Substitutions in a minibinder against a Neisseria DUF4440 domain-containing protein

The target was a DUF4440 domain-containing protein from Neisseria: MKSALYTLLLSAVFIPLNVHAAPADDEALKQLATVFHNARATGNAKSFADAAYISPEYCTSTQSLEECRTSMAEYLALGWENPNDRWKKNFTVQRIEYGNKKNQAVIHTTTTSVNGQPLIVRWKAIKIDGKWLSDNLGVEVDDAP

The starting binder had 63 residues: MKAHKIFYAVKKKAPTADKETLEKMKKVVEEEKKNSDKKNLLDQDVYKAALKLIEETLEEKNQ

Predicted starting complex, target first:
Amino acid sequence: MKSALYTLLLSAVFIPLNVHAAPADDEALKQLATVFHNARATGNAKSFADAAYISPEYCTSTQSLEECRTSMAEYLALGWENPNDRWKKNFTVQRIEYGNKKNQAVIHTTTTSVNGQPLIVRWKAIKIDGKWLSDNLGVEVDDAP
Amino acid sequence: MKAHKIFYAVKKKAPTADKETLEKMKKVVEEEKKNSDKKNLLDQDVYKAALKLIEETLEEKNQ
Repeated sequence: MKSALYTLLLSAVFIPLNVHAAPADDEALKQLATVFHNARATGNAKSFADAAYISPEYCTSTQSLEECRTSMAEYLALGWENPNDRWKKNFTVQRIEYGNKKNQAVIHTTTTSVNGQPLIVRWKAIKIDGKWLSDNLGVEVDDAP
Repeated sequence: MKAHKIFYAVKKKAPTADKETLEKMKKVVEEEKKNSDKKNLLDQDVYKAALKLIEETLEEKNQ
């Protein structure tokens, strides 16, 4: 009786694949967008760079991946020194658009600049080894209507 | 992509460049920024950083 109960509970814990296929990706992508939004809103360049996937084409031919990541943290720190280049902390994930490839997504968000301008921010994401990361080549910002 | 390479080049060359060369570098970065895609968030951050690095180096040479 107790052995069958433990076996059943153990099996239920380890077979959630059908339940988590879409909701787990949505949650991971919302969390990723939250990390990046908070990094920009607070000027934390390191947290942004640490969560980025950096494709080889983004780097120069002479940079290692880690040199390239360090360079990203450096220019973001310099570029974000002026608080007027940051965003307000509140933001909304409007929708997640999955690509034809299983490992690609675009996170559509809205936020506000510190000066009150409504913004649309589109974050490209890529899934590497089971983990969603920001694709460094695809962050676009538009003024919102 | 282009903007990131510009920052790397500025970072390497600015410490040993004279004032005339720094001013020329500044003009090049300003022109690239002017012609760039304003919607590309990372590129705009990179252009700002490159210009800031040049301007700080120029200020150091004026001390």

In the starting model, the binder's third helix lay against target Arg40, Tyr75, Leu76 and Leu78. Its first helix touched target Tyr58, Thr60, Glu74 and Tyr75, while binder Lys39 and Leu41 made backbone hydrogen bonds with target Val141 and Val139, respectively. Every structure and binding effect described here was computed, not measured. Each design was made from and compared with the best so far, called the reference, which was initially the starting binder.

The K11E design was predicted to bind about as well as the reference. Lys11, in the binder's first helix, had rested against target Glu74 and formed a salt bridge with it. Glutamate put two negative charges close together instead, so the tolerance suggested that this bridge contributed little. The substitution was not kept.

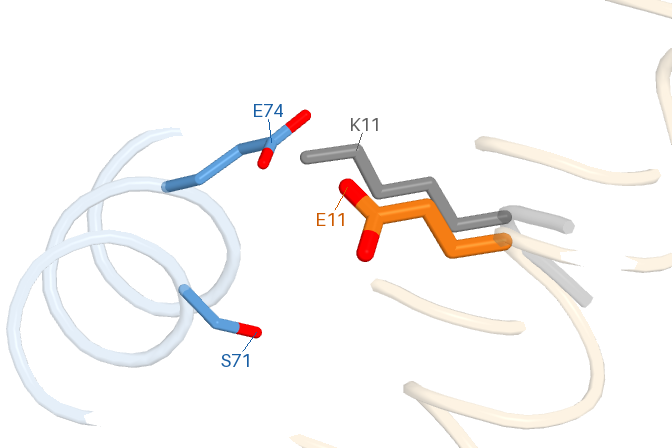
K11E beside target Ser71 and Glu74, with the old side chain in gray, the new one in orange and target residues in blue. Dashes in these pictures mark polar contacts in a single prediction; only those that persist from model to model count as bonds in the text.

L41E had an unfavorable effect on predicted binding. Early in the third helix, binder Leu41 had nestled among target Arg40, Trp87, Val139 and Val141. With glutamate, the binder could not be placed reliably on the target. Burying a charge among largely nonpolar groups was probably too costly, even with an arginine nearby.

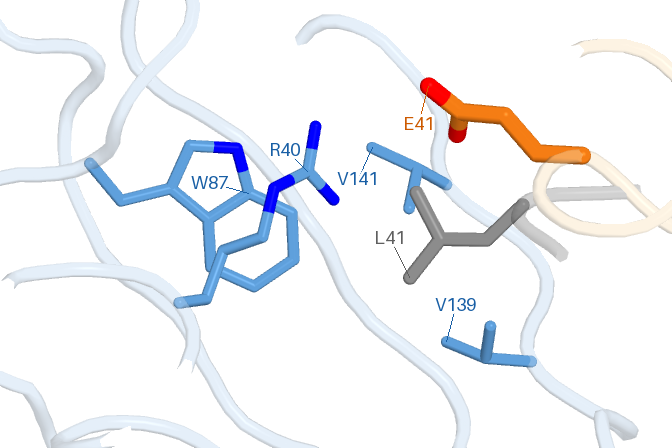
L41E with target Arg40, Trp87, Val139 and Val141.

When D45G was applied, predicted binding went down. Asp45, in the binder's third helix, had formed a salt bridge with target Arg40, touched Leu76 and hydrogen-bonded to Trp80. The new complex was too uncertain to interpret, but glycine has no side chain to do those jobs and can also loosen a helix.

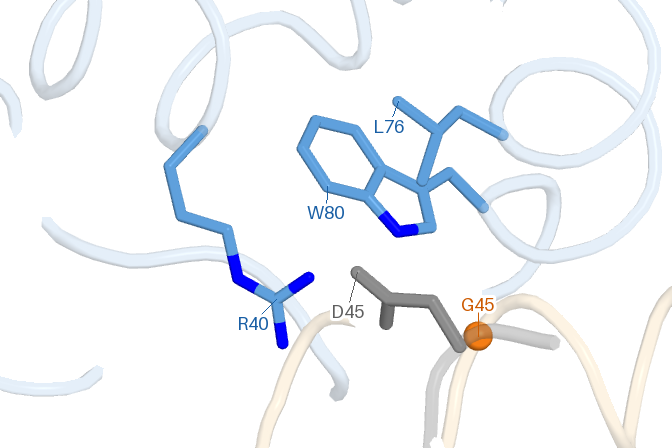
D45G with target Arg40, Leu76 and Trp80.

I counted L41Y a loser for predicted binding. Tyrosine offers plenty of nonpolar surface, yet this design had no dependable position on the target. The space that leucine had filled beside target Trp87 and the two valines may not have suited a larger, rigid ring with a polar tip.

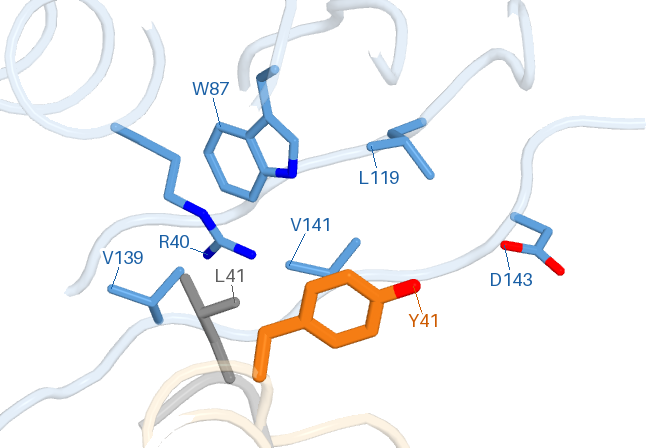
L41Y with target Arg40, Trp87, Leu119, Val139, Val141 and Asp143.

N35K was predicted to leave binding about unchanged. Neither asparagine nor lysine at this position in the binder's second helix made a lasting contact with the target, which probably explained why the added charge mattered so little. The starting binder remained the reference.

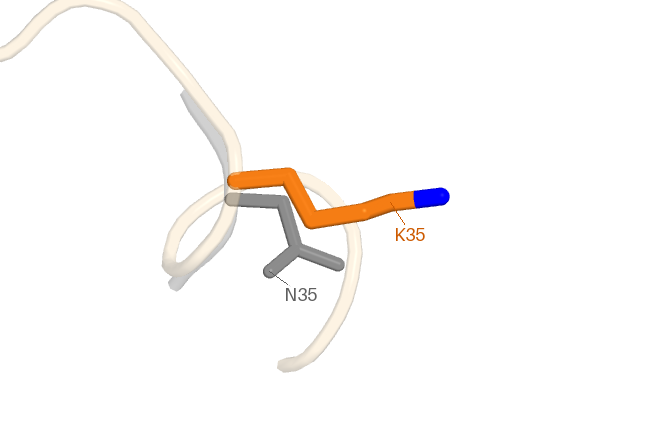
N35K, with no target residue near enough to be drawn.

As a variant of the reference, D45Y was a weaker predicted binder. Its placement was uncertain, so no new contacts could be trusted. Tyrosine, like glycine, removed the negative charge facing target Arg40, and that shared loss was a plausible cause, though the ring may also have crowded the site.

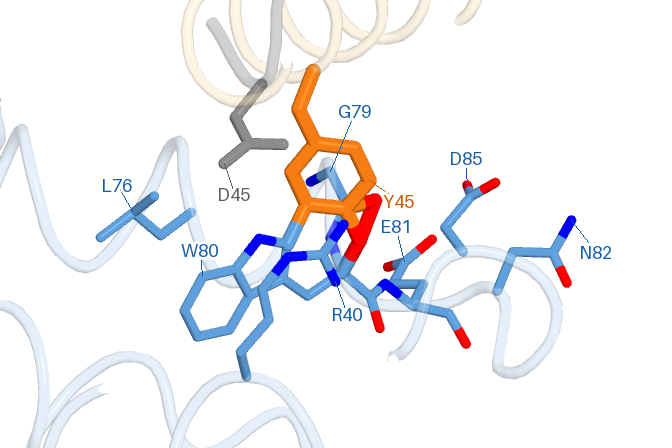
D45Y with nearby target residues, including Arg40, Leu76, Trp80 and Asp85.

L42Q and Q44R together had a favorable effect on predicted binding, and this design became the reference. In the third helix, binder Leu42 had touched target Phe48, whereas Gln42 lay against Tyr58. Binder Gln44 had lacked a steady partner, and Arg44 just grazed target Val141. Binder Asn40 also gained a hydrogen bond to the backbone of target Leu137, while binder Asp45 exchanged its bond to Trp80 for contact with Tyr75. The helix may have settled more comfortably, but neither substitution was tested alone, so neither could take the credit.

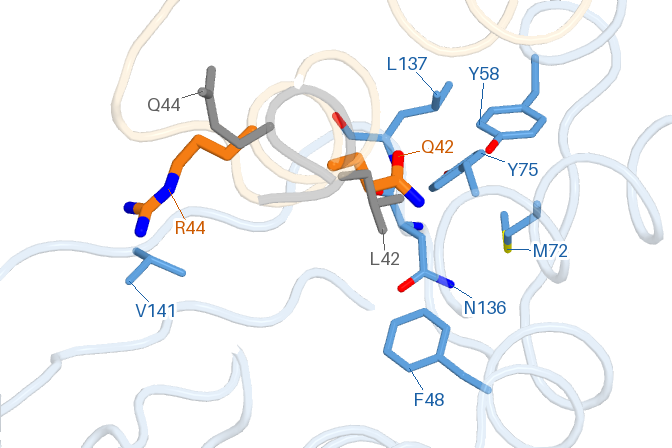
L42Q and Q44R with target residues including Phe48, Tyr58, Leu137 and Val141.

With K39Q applied, predicted binding fell. Lys39, in the loop before the binder's third helix, had lain against target Asp142 in a salt bridge. Glutamine kept the backbone bond to target Val141 and found a hydrogen bond to Arg122, but lost Asp142. The neutral amide apparently could not make up for the charge pair.

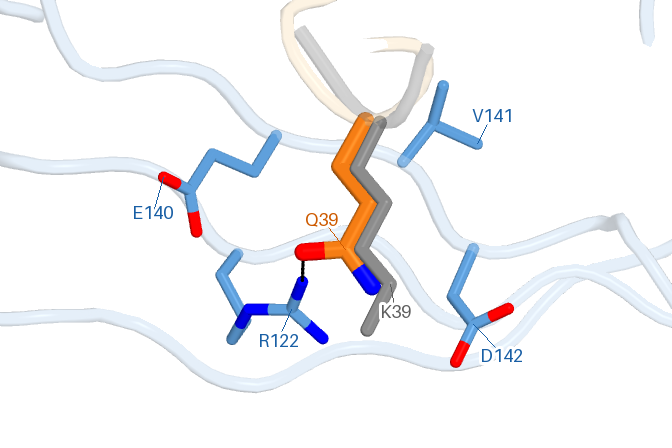
K39Q with target Arg122, Glu140, Val141 and Asp142.

Q42V with K48L was a heavy loser for predicted binding. Binder Gln42 had touched target Tyr58, and binder Lys48, further along the third helix, had formed a salt bridge with target Asp85. No reliable complex emerged with the two nonpolar replacements. Valine's poor fit to helices and the loss of a partner for Asp85 were both possible causes, and this design could not separate them.

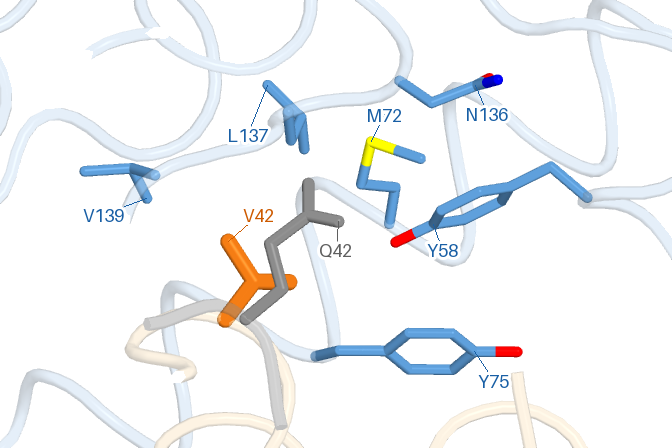
Q42V with target Tyr58, Met72, Tyr75, Asn136, Leu137 and Val139.

K5F was predicted to make little difference to binding and was not kept. In the first helix, binder Lys5 had hydrogen-bonded to the backbone of target Glu57, while phenylalanine leaned on Thr60 instead. One modest contact seemed to have replaced another.

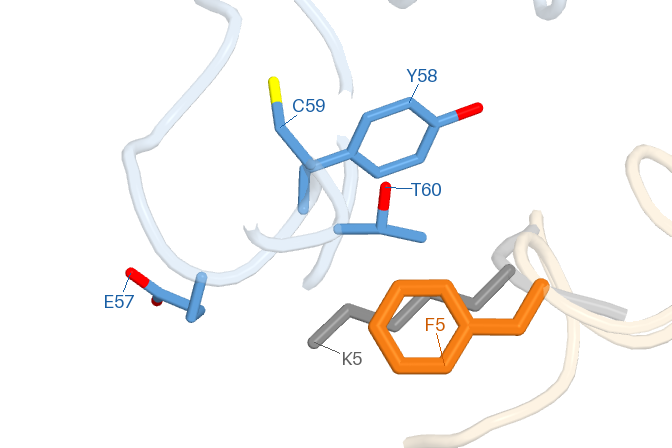
K5F with target Glu57, Tyr58, Cys59 and Thr60.

The D45E variant was modelled as a weaker binder than the reference. Glutamate kept the salt bridge to target Arg40 and the contacts with Tyr75 and Leu76, and added a hydrogen bond to Trp80. Elsewhere, binder His4 and Lys48 gained contacts, but His4 lost a bond to the backbone of target Tyr58, and binder Leu41 lost touch with Arg40. The extra carbon may have nudged the binder out of position, suggesting that length mattered here as well as charge.

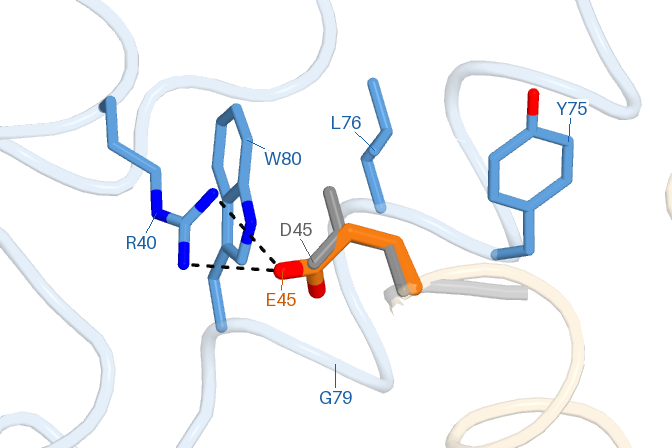
D45E with target Arg40, Tyr75, Leu76, Gly79 and Trp80.

The computed effect of V46T on binding was strongly unfavorable. Both valine and threonine at this third-helix position touched target Tyr75, but threonine replaces a methyl group with a hydroxyl, which is costly to bury without a partner. Despite some new contacts elsewhere, binder Asp45 lost its packing against target Tyr75 and Leu76, and binder Asn40 lost its bond to Leu137. So large a loss with so similar a shape pointed to a need for nonpolar surface.

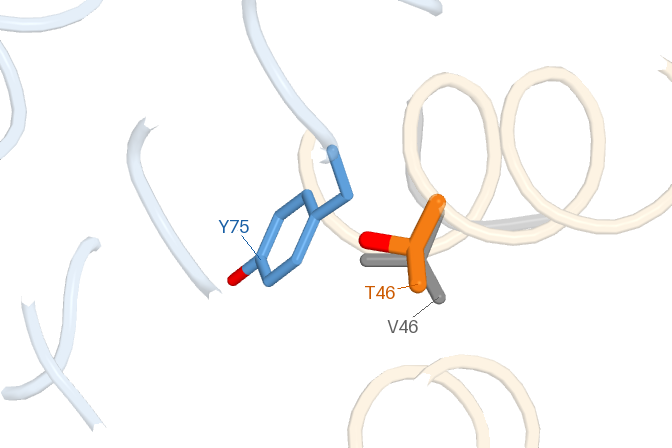
V46T with target Tyr75.

When F7Y was introduced, predicted binding dropped. Phe7, in the binder's first helix, had covered target Glu74, Tyr75 and Leu78, and tyrosine kept only the last two. Target Tyr75 also gained contact with binder His4 and lost it with Asp45. Once again, a hydroxyl seemed unwelcome near this patch.

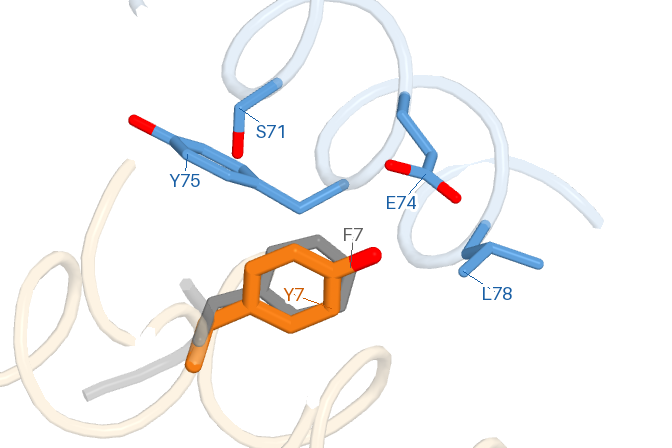
F7Y with target Ser71, Glu74, Tyr75 and Leu78.

I counted A49G a winner for predicted binding, and it joined L42Q and Q44R in the reference. Binder Ala49, in the third helix, had pressed against target Tyr75 and Leu78, whereas glycine only brushed these and Gly79. Binder Tyr8 gained a hydrogen bond to target Thr62, and binder Asn40 lost its bond to Leu137. Removing a methyl group may have let the surfaces settle differently, but the contacts did not clearly explain the gain.

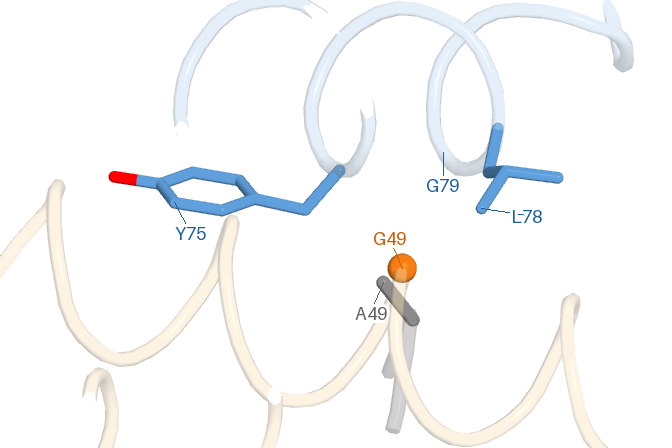
A49G with target Tyr75, Leu78 and Gly79.

H4F with V46L was predicted to weaken binding. In the first helix, binder His4 had touched target Tyr58 and bonded to the backbone of Glu57. Phenylalanine gave up that bond and reached target Ile54, Tyr58, Met72 and Leu137. Binder Leu46, however, only skimmed Tyr75 and Leu76, where valine had sat against Tyr75. Binder Met1 gained contacts, but Phe7 and Lys11 lost their packing against target Glu74, and Tyr8 its bond to Thr62. Either larger side chain could have displaced the helices.

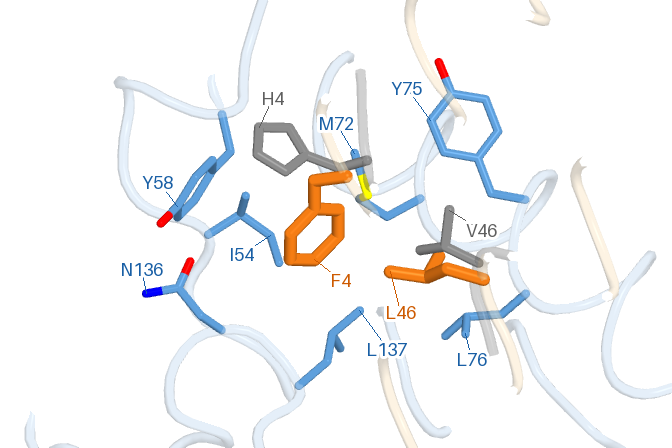
H4F and V46L with target residues including Ile54, Tyr58, Met72, Tyr75 and Leu137.

As a variant of the reference, K48H was a stronger predicted binder, and it was carried forward. Binder Lys48 had touched target Gly79 and formed a salt bridge with Asp85. Histidine stayed against Gly79 and hydrogen-bonded to both its backbone and Asp85. A compact ring with two nitrogens may have linked those partners with less loss of freedom than a flexible lysine.

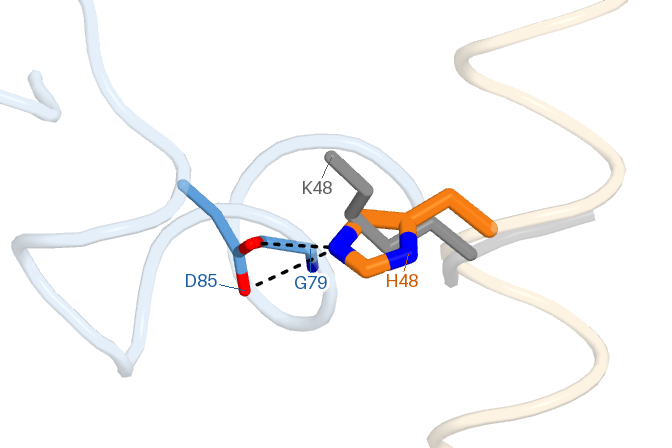
K48H with target Gly79 and Asp85.

The predicted effect of K5D on binding was essentially null, so the reference stood. Binder Lys5 by then made only glancing contact with target Thr60, and aspartate sat more closely against it. Binder Lys2 gained a bond to the backbone of target Glu57. Together with K5F, this suggested that position 5 was tolerant of very different chemistry.

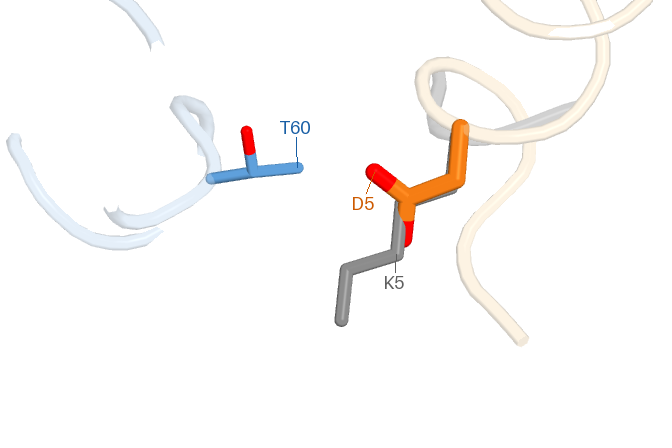
K5D with target Thr60.

The best design carried L42Q, Q44R, K48H and A49G. It was predicted to bind far better than the starting binder, with a confidently modelled interface. Its sequence was: MKAHKIFYAVKKKAPTADKETLEKMKKVVEEEKKNSDKKNLQDRDVYHGALKLIEETLEEKNQ

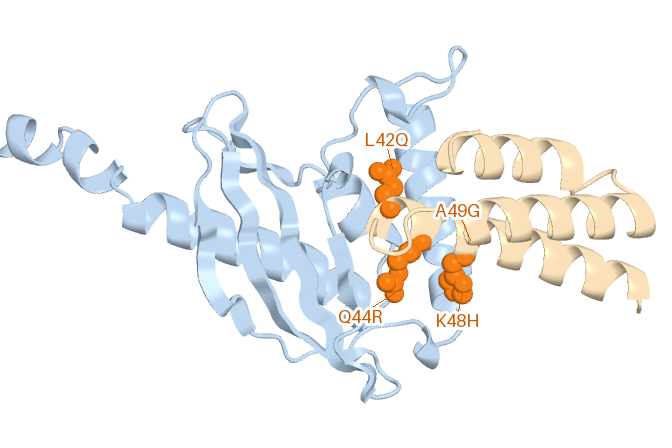
The final complex, with the target in pale blue, the binder in pale orange and side chains that differ from the start as orange spheres.

Overall, the predictions favored a closely fitted third helix with support from the first. Binder position 41 did best with leucine, rather than a charged or aromatic residue, against target Trp87, Trp123, Val139 and Val141. Around target Tyr75, the predictions favored nonpolar Phe7 and Val46 in the binder, and glycine over alanine at position 49. Binder position 45 called for the short acid aspartate opposite target Arg40, since glycine, tyrosine and even glutamate all fared worse.

Around that core, the predictions favored binder Lys39 facing target Asp142, and binder His48 linking target Gly79 and Asp85. Binder Gln42 and Arg44 were favored as a pair, and in the final model the first touched target Tyr58 while the second formed a salt bridge with Asp143. Binder positions 5, 11 and 35 tolerated the substitutions tried. The changes to avoid, by these predictions, were adding hydroxyls beside target Tyr75, adding bulk at binder positions 41 or 45, and removing the charge at 39 or 45.